Designing a minibinder against a Comamonadaceae DUF3558 protein

The starting design was a helical minibinder of 63 residues, set against a DUF3558 domain-containing protein from Comamonadaceae. All structures and binding effects described here were computed, not measured.

Target sequence: MPSPHPLLSFVLALPLLAACSPTFNWRSVPVDGTPLEALMPCKPDAGEREVPLGGLPTRLQMRSCETGGLTFALAWADVGDAVRVPPSLSGWRRASLAGVRVDVARVDEPAVQWVVQVPGAEQSLGLQVTGVDPQGGSVDMRAVHFTHGSVVFQAAVYGQRMDAAALAAFVDGLRLP

Starting design: MASPEERERLVEELYREAMYLGFPVRPSARIRREARRLGIDIEEAVEEAYERMIEEFRDILSA

This is the structural model for those sequences.
């Protein structure tokens, strides 16, 4: 009378098919030693290196991840003294241009500026350029350099085609007290 | 054993990746696989690449 029904194995297969991860899977990322709240759209790689930020050896910490054809990068350095913040900020903005092979002399051009504010930052200075990636291809960069006390931060997004919604989600996830 | 030319290409690629983000990150999985295939010491190559990046940052900060 009643026909056999599909087995439980058929039901178990459906949850696996529904478990696709979104391209941008926003999560909180620790920004160690700072009060910065930050979101990243994928699990970041972590690194640390001494760099001549502002002309003096400085410990830089960084997080980056790649998803949706975009690279998201968050980096910070405690320069130890507020007097070092202006030259560190200026030097880092030039270094960001050099990283995409844009002439650093352009750093103050109006066309390179991007109006952007990180809540709670004492300074917030944006850059927007089209440059060259490591493979020689065209790449867009949007970067904001911002400060809190003696800490200088960079948040940047790189891609062949900038995703305005992903960029906004990354930047809007940044918050200082 | 990698030739000097193969090693130089790998170090140059690592340098471009380090400069691209404006500060160093880990070598990509592709570069790690290539270093293993060629028998290149990836840690030595990374250090050479970062030395080049540090020199470039010093020049940029002086401009």
């Amino acid at each position: 009378m009643p026909s056999p029904h599909p087995l439980l194995s058929f039901v178990l297969a459906l949850p696996l098919l529904a478990a696709c991860s979104p391209t941008f899977n926003w999560r909180s990322v620790p920004v160690d030693g700072t009060p910065l709240e930050a979101l990243m759209p994928c699990k970041p790689d972590a690194g640390e290196r001494e760099v001549p930020l502002g002309g003096l050896p400085t410990r830089l910490q960084m997080r980056s991840c790649e998803t949706g054809g975009l690279t998201f990068a968050l980096a910070w350095a405690d320069v130890g003294d507020a007097v070092r913040v202006p030259p560190s900020l200026s030097g880092w903005r030039r270094a960001s241009l050099a990283g995409v092979r844009v002439d650093v002399a352009r750093v103050d051009e109006p066309a390179v500026q991007w109006v952007v504010q990180v809540p709670g930052a004492e300074q917030s200075l944006g850059l927007q350029v089209t440059g060259v990636d490591p493979q020689g291809g065209s790449v867009d960069m949007r970067a904001v350099h911002f400060t809190h006390g003696s800490v200088v931060f960079q948040a940047a997004v790189y891609g062949q085609r900038m995703d305005a919604a992903a960029l906004a989600a990354f930047v809007d996830g940044l918050r200082l007290p | 054993m990698a030739s000097p030319e193969e090693r130089e290409r790998l170090v140059e690629e690592l340098y471009r990746e380090a400069m691209y983000l404006g500060f160093p990150v880990r070598p990509s999985a592709r570069i790690r696989r290539e270093a293993r295939r060629l028998g290149i010491d990836i840690e030595e190559a990374v250090e050479e690449a970062y030395e080049r990046m540090i020199e470039e940052f010093r020049d940029i900060l002086s401009a």

The binder met the target with two helices and a loop. On helix 1, Arg16 and Glu17 rested on target Pro134. In the following loop, Tyr20 sat among a largely nonpolar group of target residues, while Leu21 touched target Tyr158 and Phe23 covered target Leu60 and Met62. On helix 3, Glu47 and Tyr50 engaged target Arg49, and Ile54, Phe57, Ile60 and Leu61 spread from target Pro52 to the target helix bearing Arg94 and Ala95.

Each mutant was made from the best binder so far, called the current lead, and compared with it.

1. The first substitution was tyrosine 20 to glutamate. The tyrosine had lain against target Val100, Asp133, Pro134, Val139 and Tyr158. Predicted binding deteriorated sharply, and the starting design remained the lead. The mutant could not be placed reliably on the target, so its contacts were unknown. A carboxylate was probably costly to bury among nonpolar side chains and beside the negative Asp133.

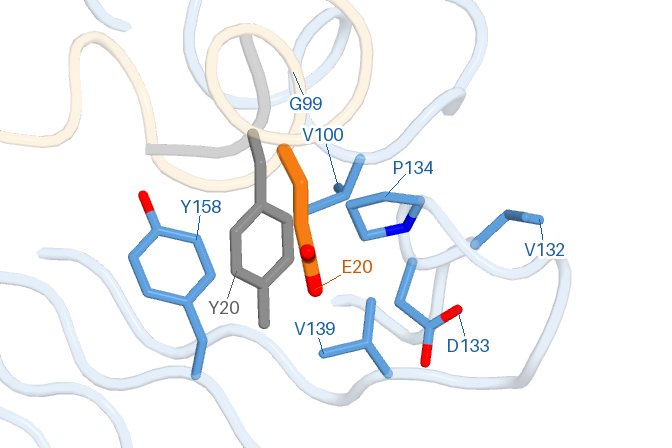
Tyrosine 20 to glutamate, with the old side chain gray, the new one orange, and target residues including Val100, Pro134 and Tyr158 blue. These views use one predicted model apiece and draw its polar contacts as dashes; the text goes by what most predictions agree on, which may be fewer bonds.

2. Next came proline 24 to isoleucine, at a loop position that leaned on target Arg49. In the model, this appeared to leave binding essentially unaffected, and proline was retained. The isoleucine only grazed target Met62, apparently making little use of its hydrophobic surface.

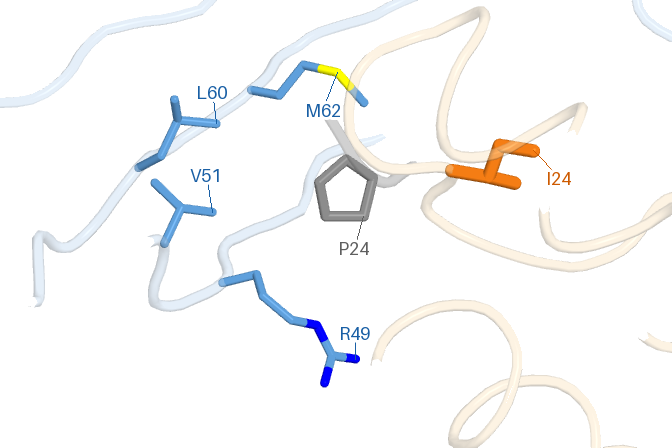
Proline 24 to isoleucine, with target Arg49, Val51, Leu60 and Met62.

3. This mutant combined glutamate 17 to methionine with alanine 63 to glycine. Glu17 had touched target Pro134, and the terminal alanine had no lasting partner. The resulting binder was predicted to grip about as firmly as the current lead and was set aside. Met17 still met Pro134, and Gly63 stayed free. Changes elsewhere may have cancelled out: binder Arg26 reached target Asp45, for example, while binder Ile60 lost a backbone hydrogen bond to target Arg94.

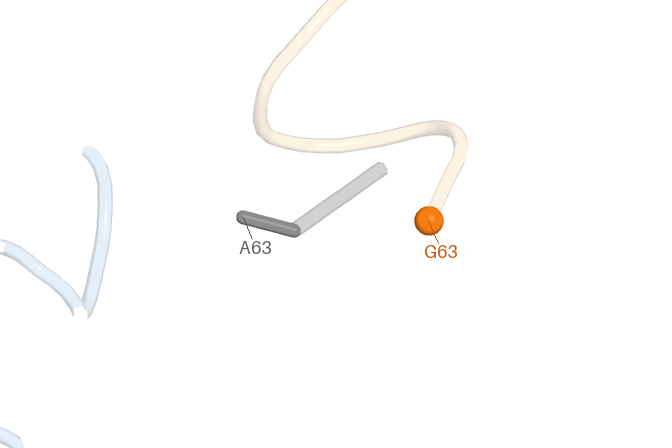
Alanine 63 to glycine, with the old binder laid onto the new pose and no target residue near enough to draw.

4. Glutamate 47 to aspartate shortened the helix 3 side chain that formed a salt bridge with target Arg49. The computed change in binding was negligible, so glutamate stayed. Aspartate made the same bridge, suggesting that charge mattered more than length when the partner was a long, flexible arginine.

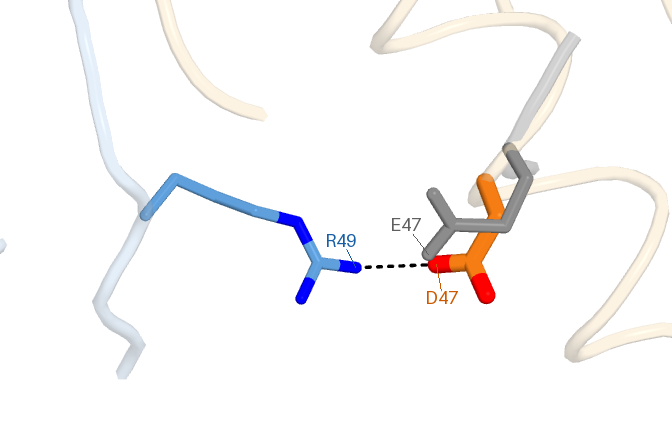
Glutamate 47 to aspartate, with target Arg49.

5. Arginine 16 to aspartate reversed a charge on helix 1. The arginine had rested on target Pro134, close to the similarly positive target Arg101. Predicted affinity came out roughly at parity, and the lead was unchanged. Asp16 kept the proline contact and formed a salt bridge with Arg101. Ion pairs must compete with water, which may be why this one brought no benefit.

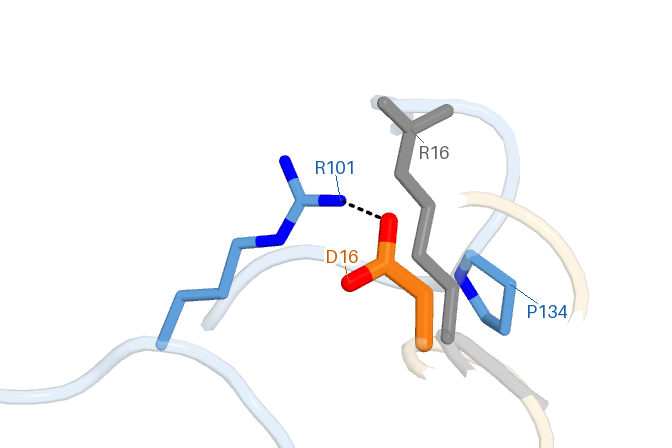
Arginine 16 to aspartate, with target Arg101 and Pro134.

6. Arginine 26 to tryptophan was paired with glutamate 47 to tryptophan. Arg26, in the loop, had no consistent contact, whereas Glu47 bridged to target Arg49. Under these substitutions, predicted affinity went down, and neither was kept. Trp26 merely brushed target Asp45 and Ala46, and Trp47 found no partner. The lost salt bridge was a plausible cause, although the two effects were not separated.

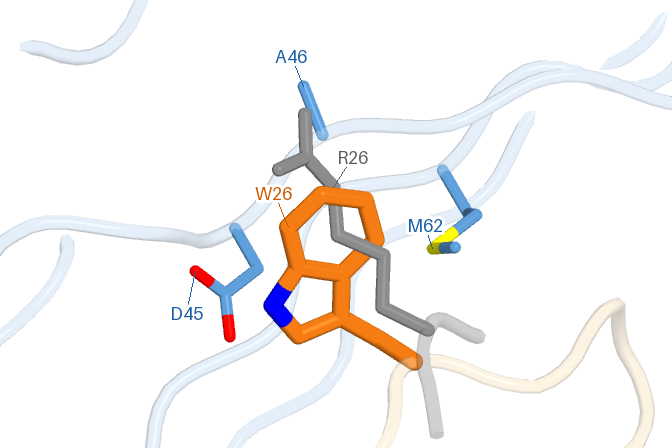
Arginine 26 to tryptophan, with target Asp45, Ala46 and Met62.

7. Tyrosine 20 to phenylalanine came with alanine 63 to glycine. The tyrosine had occupied the patch around target Val100, Pro134 and Tyr158, while the alanine was unengaged. Predicted binding improved, and this mutant became the current lead. Phe20 kept all the tyrosine's partners, and Gly63 lightly touched target Pro87, Gly91 and Arg94. Removing the hydroxyl may have made the ring easier to bury, but neither substitution was tested alone.

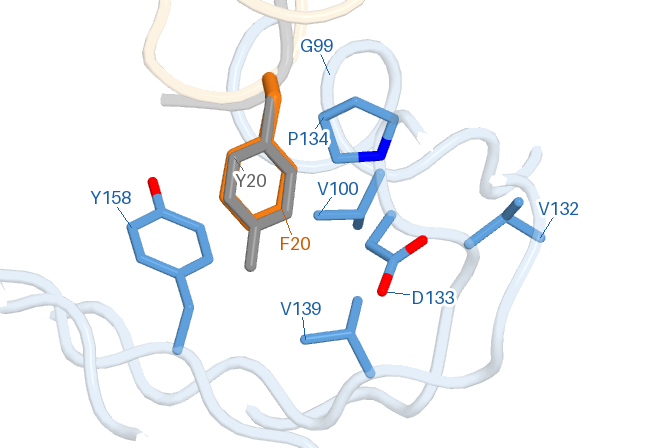
Tyrosine 20 to phenylalanine, with target residues including Val100, Asp133, Pro134 and Tyr158.

8. The next mutant carried glutamate 17 to leucine and phenylalanine 20 to serine. Both old residues touched target Pro134, and the ring also covered the surrounding patch. As modelled, the pair appeared to impair binding and was dropped. Leu17 scarcely reached Pro134, and Ser20 only skimmed target Gly99, Val100 and Tyr158. Serine was probably too small and polar for the site, though the leucine may have contributed.

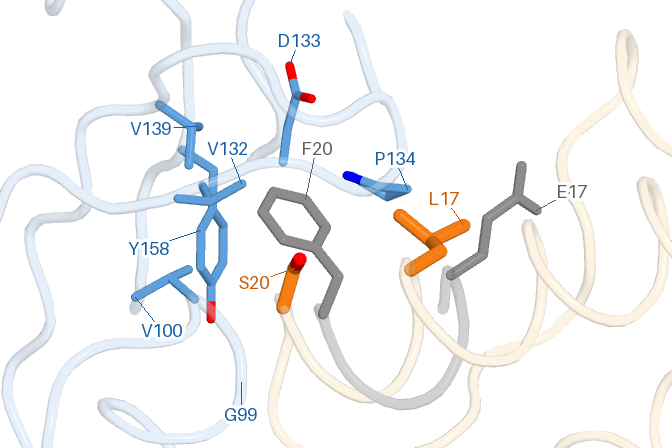
Phenylalanine 20 to serine and glutamate 17 to leucine, with target residues including Gly99, Val100, Pro134 and Tyr158.

9. Phenylalanine 20 to isoleucine replaced the ring that contacted target Val100, Asp133, Pro134, Val139 and Tyr158. It yielded a binder expected to grip less firmly, so phenylalanine stayed. Of those partners, Ile20 retained only Tyr158. Hydrophobicity alone seemed insufficient, since isoleucine branches close to the backbone and has less reach.

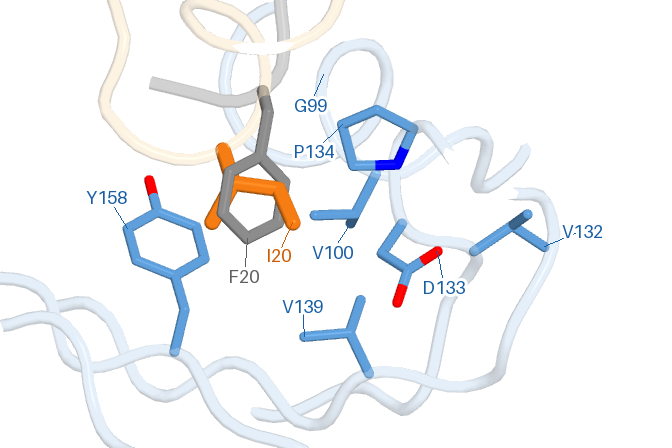
Phenylalanine 20 to isoleucine, with target residues including Val100, Pro134 and Tyr158.

10. Arginine 16 to glutamate altered the residue lying on target Pro134 near target Arg101. The computed effect was a decrease in binding, and arginine was retained. Glu16 held on to Pro134 and bridged to Arg101, but binder Phe23 lost the contacts it made in the current lead with target Gly47, Glu48 and Arg49. That loss in the loop may have outweighed any benefit from the ion pair.

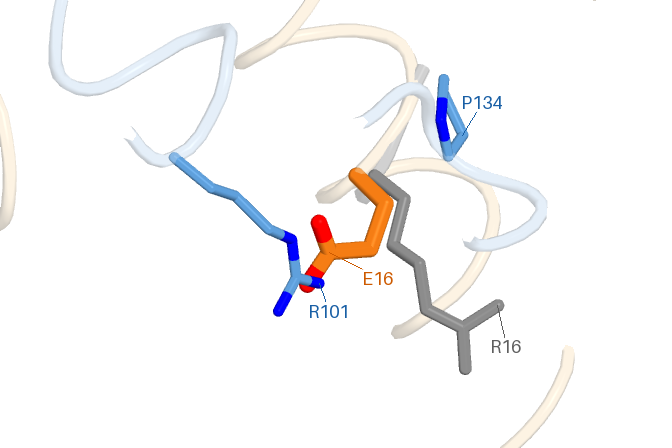
Arginine 16 to glutamate, with target Arg101 and Pro134.

11. Phenylalanine 20 to leucine was combined with leucine 21 to tyrosine. Both old residues touched target Tyr158, with Phe20 also spanning the adjoining patch. The mutant showed a predicted loss of affinity and was discarded. Tyr21 kept Tyr158 and hydrogen-bonded to target Thr71, but Leu20 held only target Asp133 and Pro134. Thinner packing at position 20 was a possible reason, although the tyrosine could not be excluded.

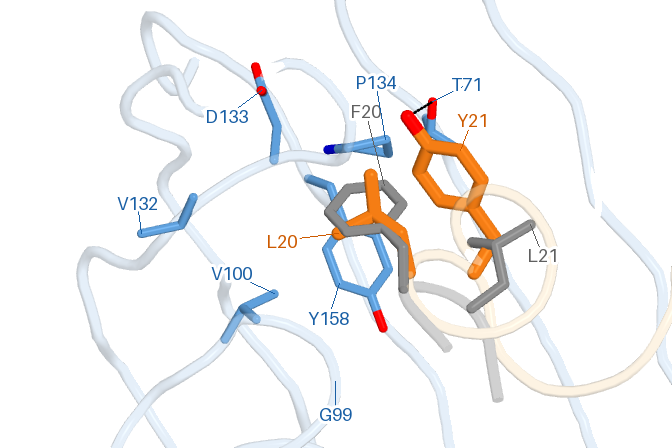
Phenylalanine 20 to leucine and leucine 21 to tyrosine, with target residues including Thr71, Asp133, Pro134 and Tyr158.

12. Glutamate 47 to tyrosine changed the salt-bridge partner of target Arg49. With this substitution, modelled affinity fell, and the lead stood. Tyr47 made no persistent contact, and binder Phe23 came away from target Gly47, Glu48 and Arg49. Together with the aspartate and tryptophan mutants, this suggested that binder position 47 needed a negative charge.

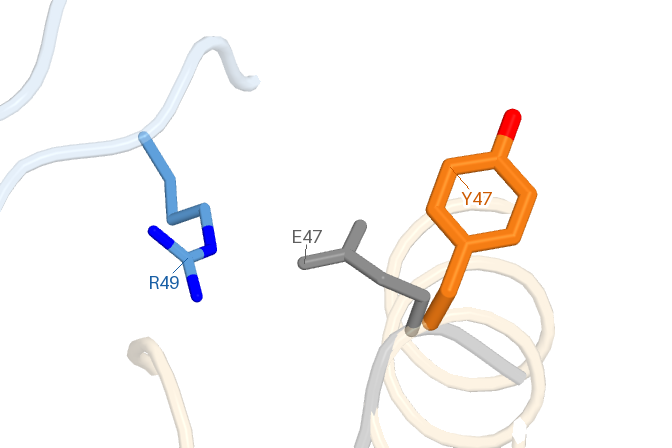
Glutamate 47 to tyrosine, with target Arg49.

13. Helix 1 received tyrosine 15 to valine and glutamate 17 to methionine. Tyr15 had no regular target partner, and Glu17 lay on target Pro134. Predicted binding improved over the current lead, and both were carried forward. Val15 remained out of contact, while Met17 stayed on Pro134. Binder Leu21 gained packing against target Leu60 and a backbone hydrogen bond to target Trp92, although other loop contacts were lost. The loop may have settled more favorably, but neither substitution could be credited alone.

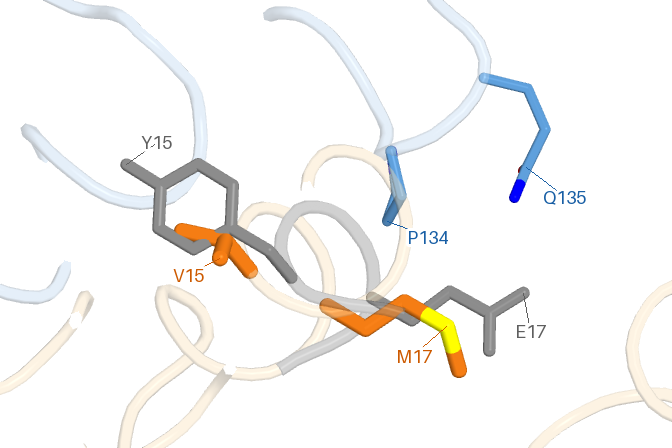
Glutamate 17 to methionine and tyrosine 15 to valine, with target Pro134 and Gln135.

14. Arginine 26 to tyrosine accompanied isoleucine 60 to tryptophan. By now Arg26 formed a salt bridge with target Asp45, while Ile60 sat against target Arg94 and Ala95, with a backbone hydrogen bond to Arg94. In the model, the pair appeared to impair binding severely and was rejected. Tyr26 instead hydrogen-bonded to the backbone of target Ala46 and Glu48, Trp60 lay on target Ala98 and Val104, and binder Leu21 lost its recent gains. Disturbing several anchors at once probably explained the size of the drop.

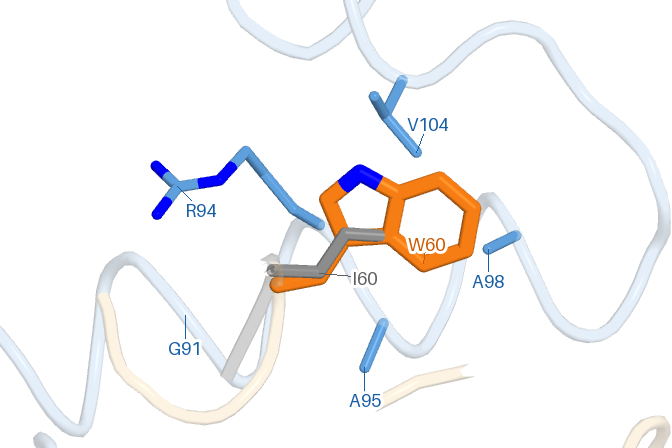
Isoleucine 60 to tryptophan, with target Gly91, Arg94, Ala95, Ala98 and Val104.

15. Phenylalanine 20 to methionine replaced a ring that now touched target Gly99, Val100, Asp133, Pro134 and Tyr158. This gave a binder predicted to grip more firmly, and it became the current lead. Met20 kept all those partners except the charged Asp133. Its long, unbranched chain could probably follow the nonpolar surface more closely than a rigid ring, while reaching farther than isoleucine or leucine.

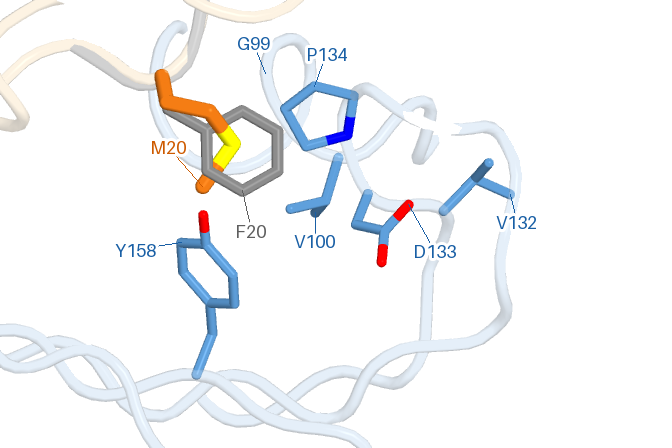
Phenylalanine 20 to methionine, with target residues including Gly99, Val100, Pro134 and Tyr158.

16. Proline 24 to phenylalanine was joined by isoleucine 42 to leucine. Pro24 now rested on target Met62 and Ser64, and Ile42, on helix 3, had no stable contact. Computed binding decreased, so neither was adopted. Phe24 additionally reached target Asp45, Ala46 and Gly47, while Leu42 remained unengaged. Binder Leu21 exchanged target Leu60 and Trp92 for Tyr158, suggesting a costly rearrangement of the loop.

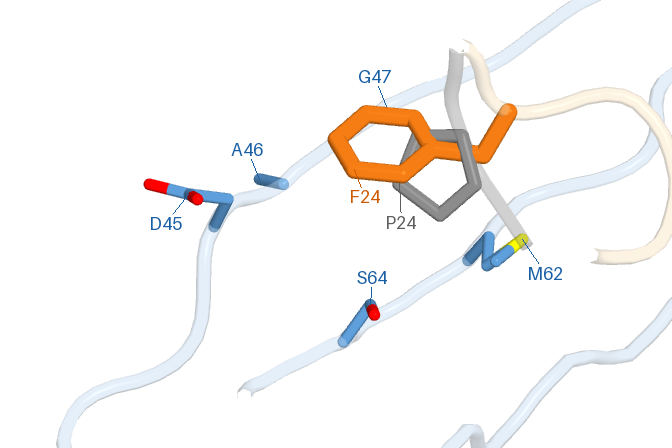
Proline 24 to phenylalanine, with target Asp45, Ala46, Gly47, Met62 and Ser64.

17. Proline 24 to phenylalanine was then made alone, again replacing the residue on target Met62 and Ser64. The prediction was a loss of affinity, and proline stayed. Phe24 made the same contacts as before, and binder Leu21 again lost target Leu60 and its hydrogen bond to target Trp92. The phenylalanine was thus sufficient for the loss, perhaps because its bulk displaced the loop.

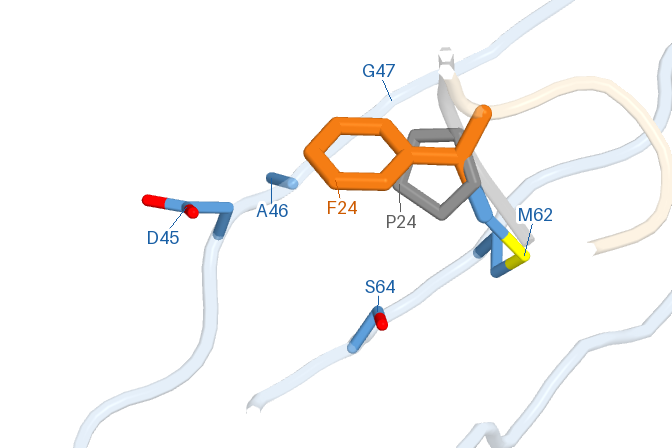
Proline 24 to phenylalanine alone, with target Asp45, Ala46, Gly47, Met62 and Ser64.

18. Phenylalanine 23 to glycine was combined with proline 24 to phenylalanine. Phe23 had covered target Thr71, Ala73, Ala156 and Tyr158, and Pro24 had touched target Met62 and Ser64. Under this pair, predicted affinity held roughly steady, and the lead was unchanged. Gly23 made a backbone hydrogen bond to target Arg49, and Phe24 met target Asp45, Ala46, Gly47 and Met62. Glycine may have made room for the neighboring ring. Binder Leu21 still lost Leu60 and the Trp92 bond, so those losses alone could not explain the preceding two outcomes.

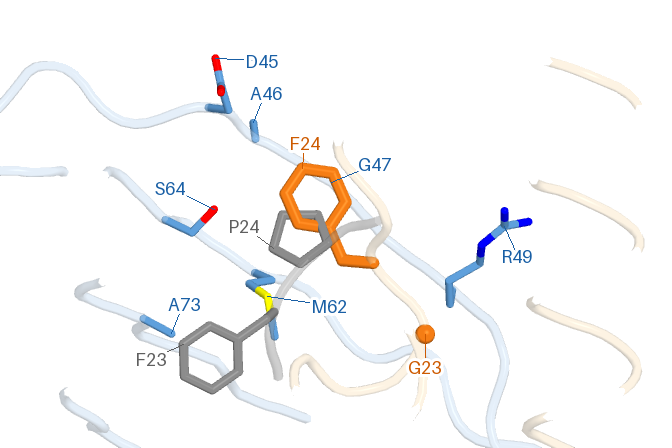
Proline 24 to phenylalanine and phenylalanine 23 to glycine, with target residues including Asp45, Arg49, Met62 and Ala73.

The best design overall was mutant 15, predicted to bind far better than the start, with a confidently modelled interface. It carried tyrosine 15 to valine, glutamate 17 to methionine, tyrosine 20 to methionine (by way of phenylalanine) and alanine 63 to glycine.

Final design: MASPEERERLVEELVRMAMMLGFPVRPSARIRREARRLGIDIEEAVEEAYERMIEEFRDILSG

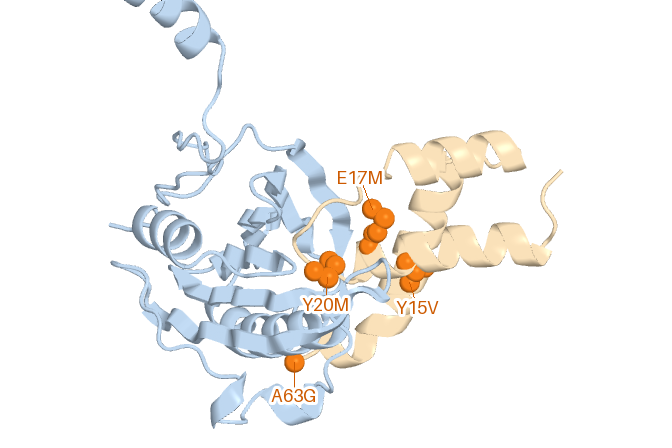
The final complex, with the target pale blue, the binder pale orange, and side chains that differ from the start as orange spheres.

The predictions most clearly favored a nonpolar side chain with good reach at binder position 20, against target Gly99, Val100, Pro134 and Tyr158. Methionine did best, followed by phenylalanine. Mutants with isoleucine, leucine or serine there fell behind, and glutamate fared especially poorly. Binder Leu21, Phe23 and Pro24 carried the rest of the loop's nonpolar contact, and phenylalanine at 24 was tolerated only alongside glycine at 23.

On helix 3, the predictions favored an acidic residue over an aromatic one at position 47, facing target Arg49, while binder Ile54, Phe57, Ile60 and Leu61 supplied hydrophobic packing. They argued against replacing binder Arg26 and Ile60 together with aromatics, which cost contacts with target Asp45 and Arg94, and gave no reason to put an acid at binder position 16 despite its salt bridge to target Arg101. Binder Val15, Met17 and Gly63 were favored only in combinations, so their individual value remained unknown.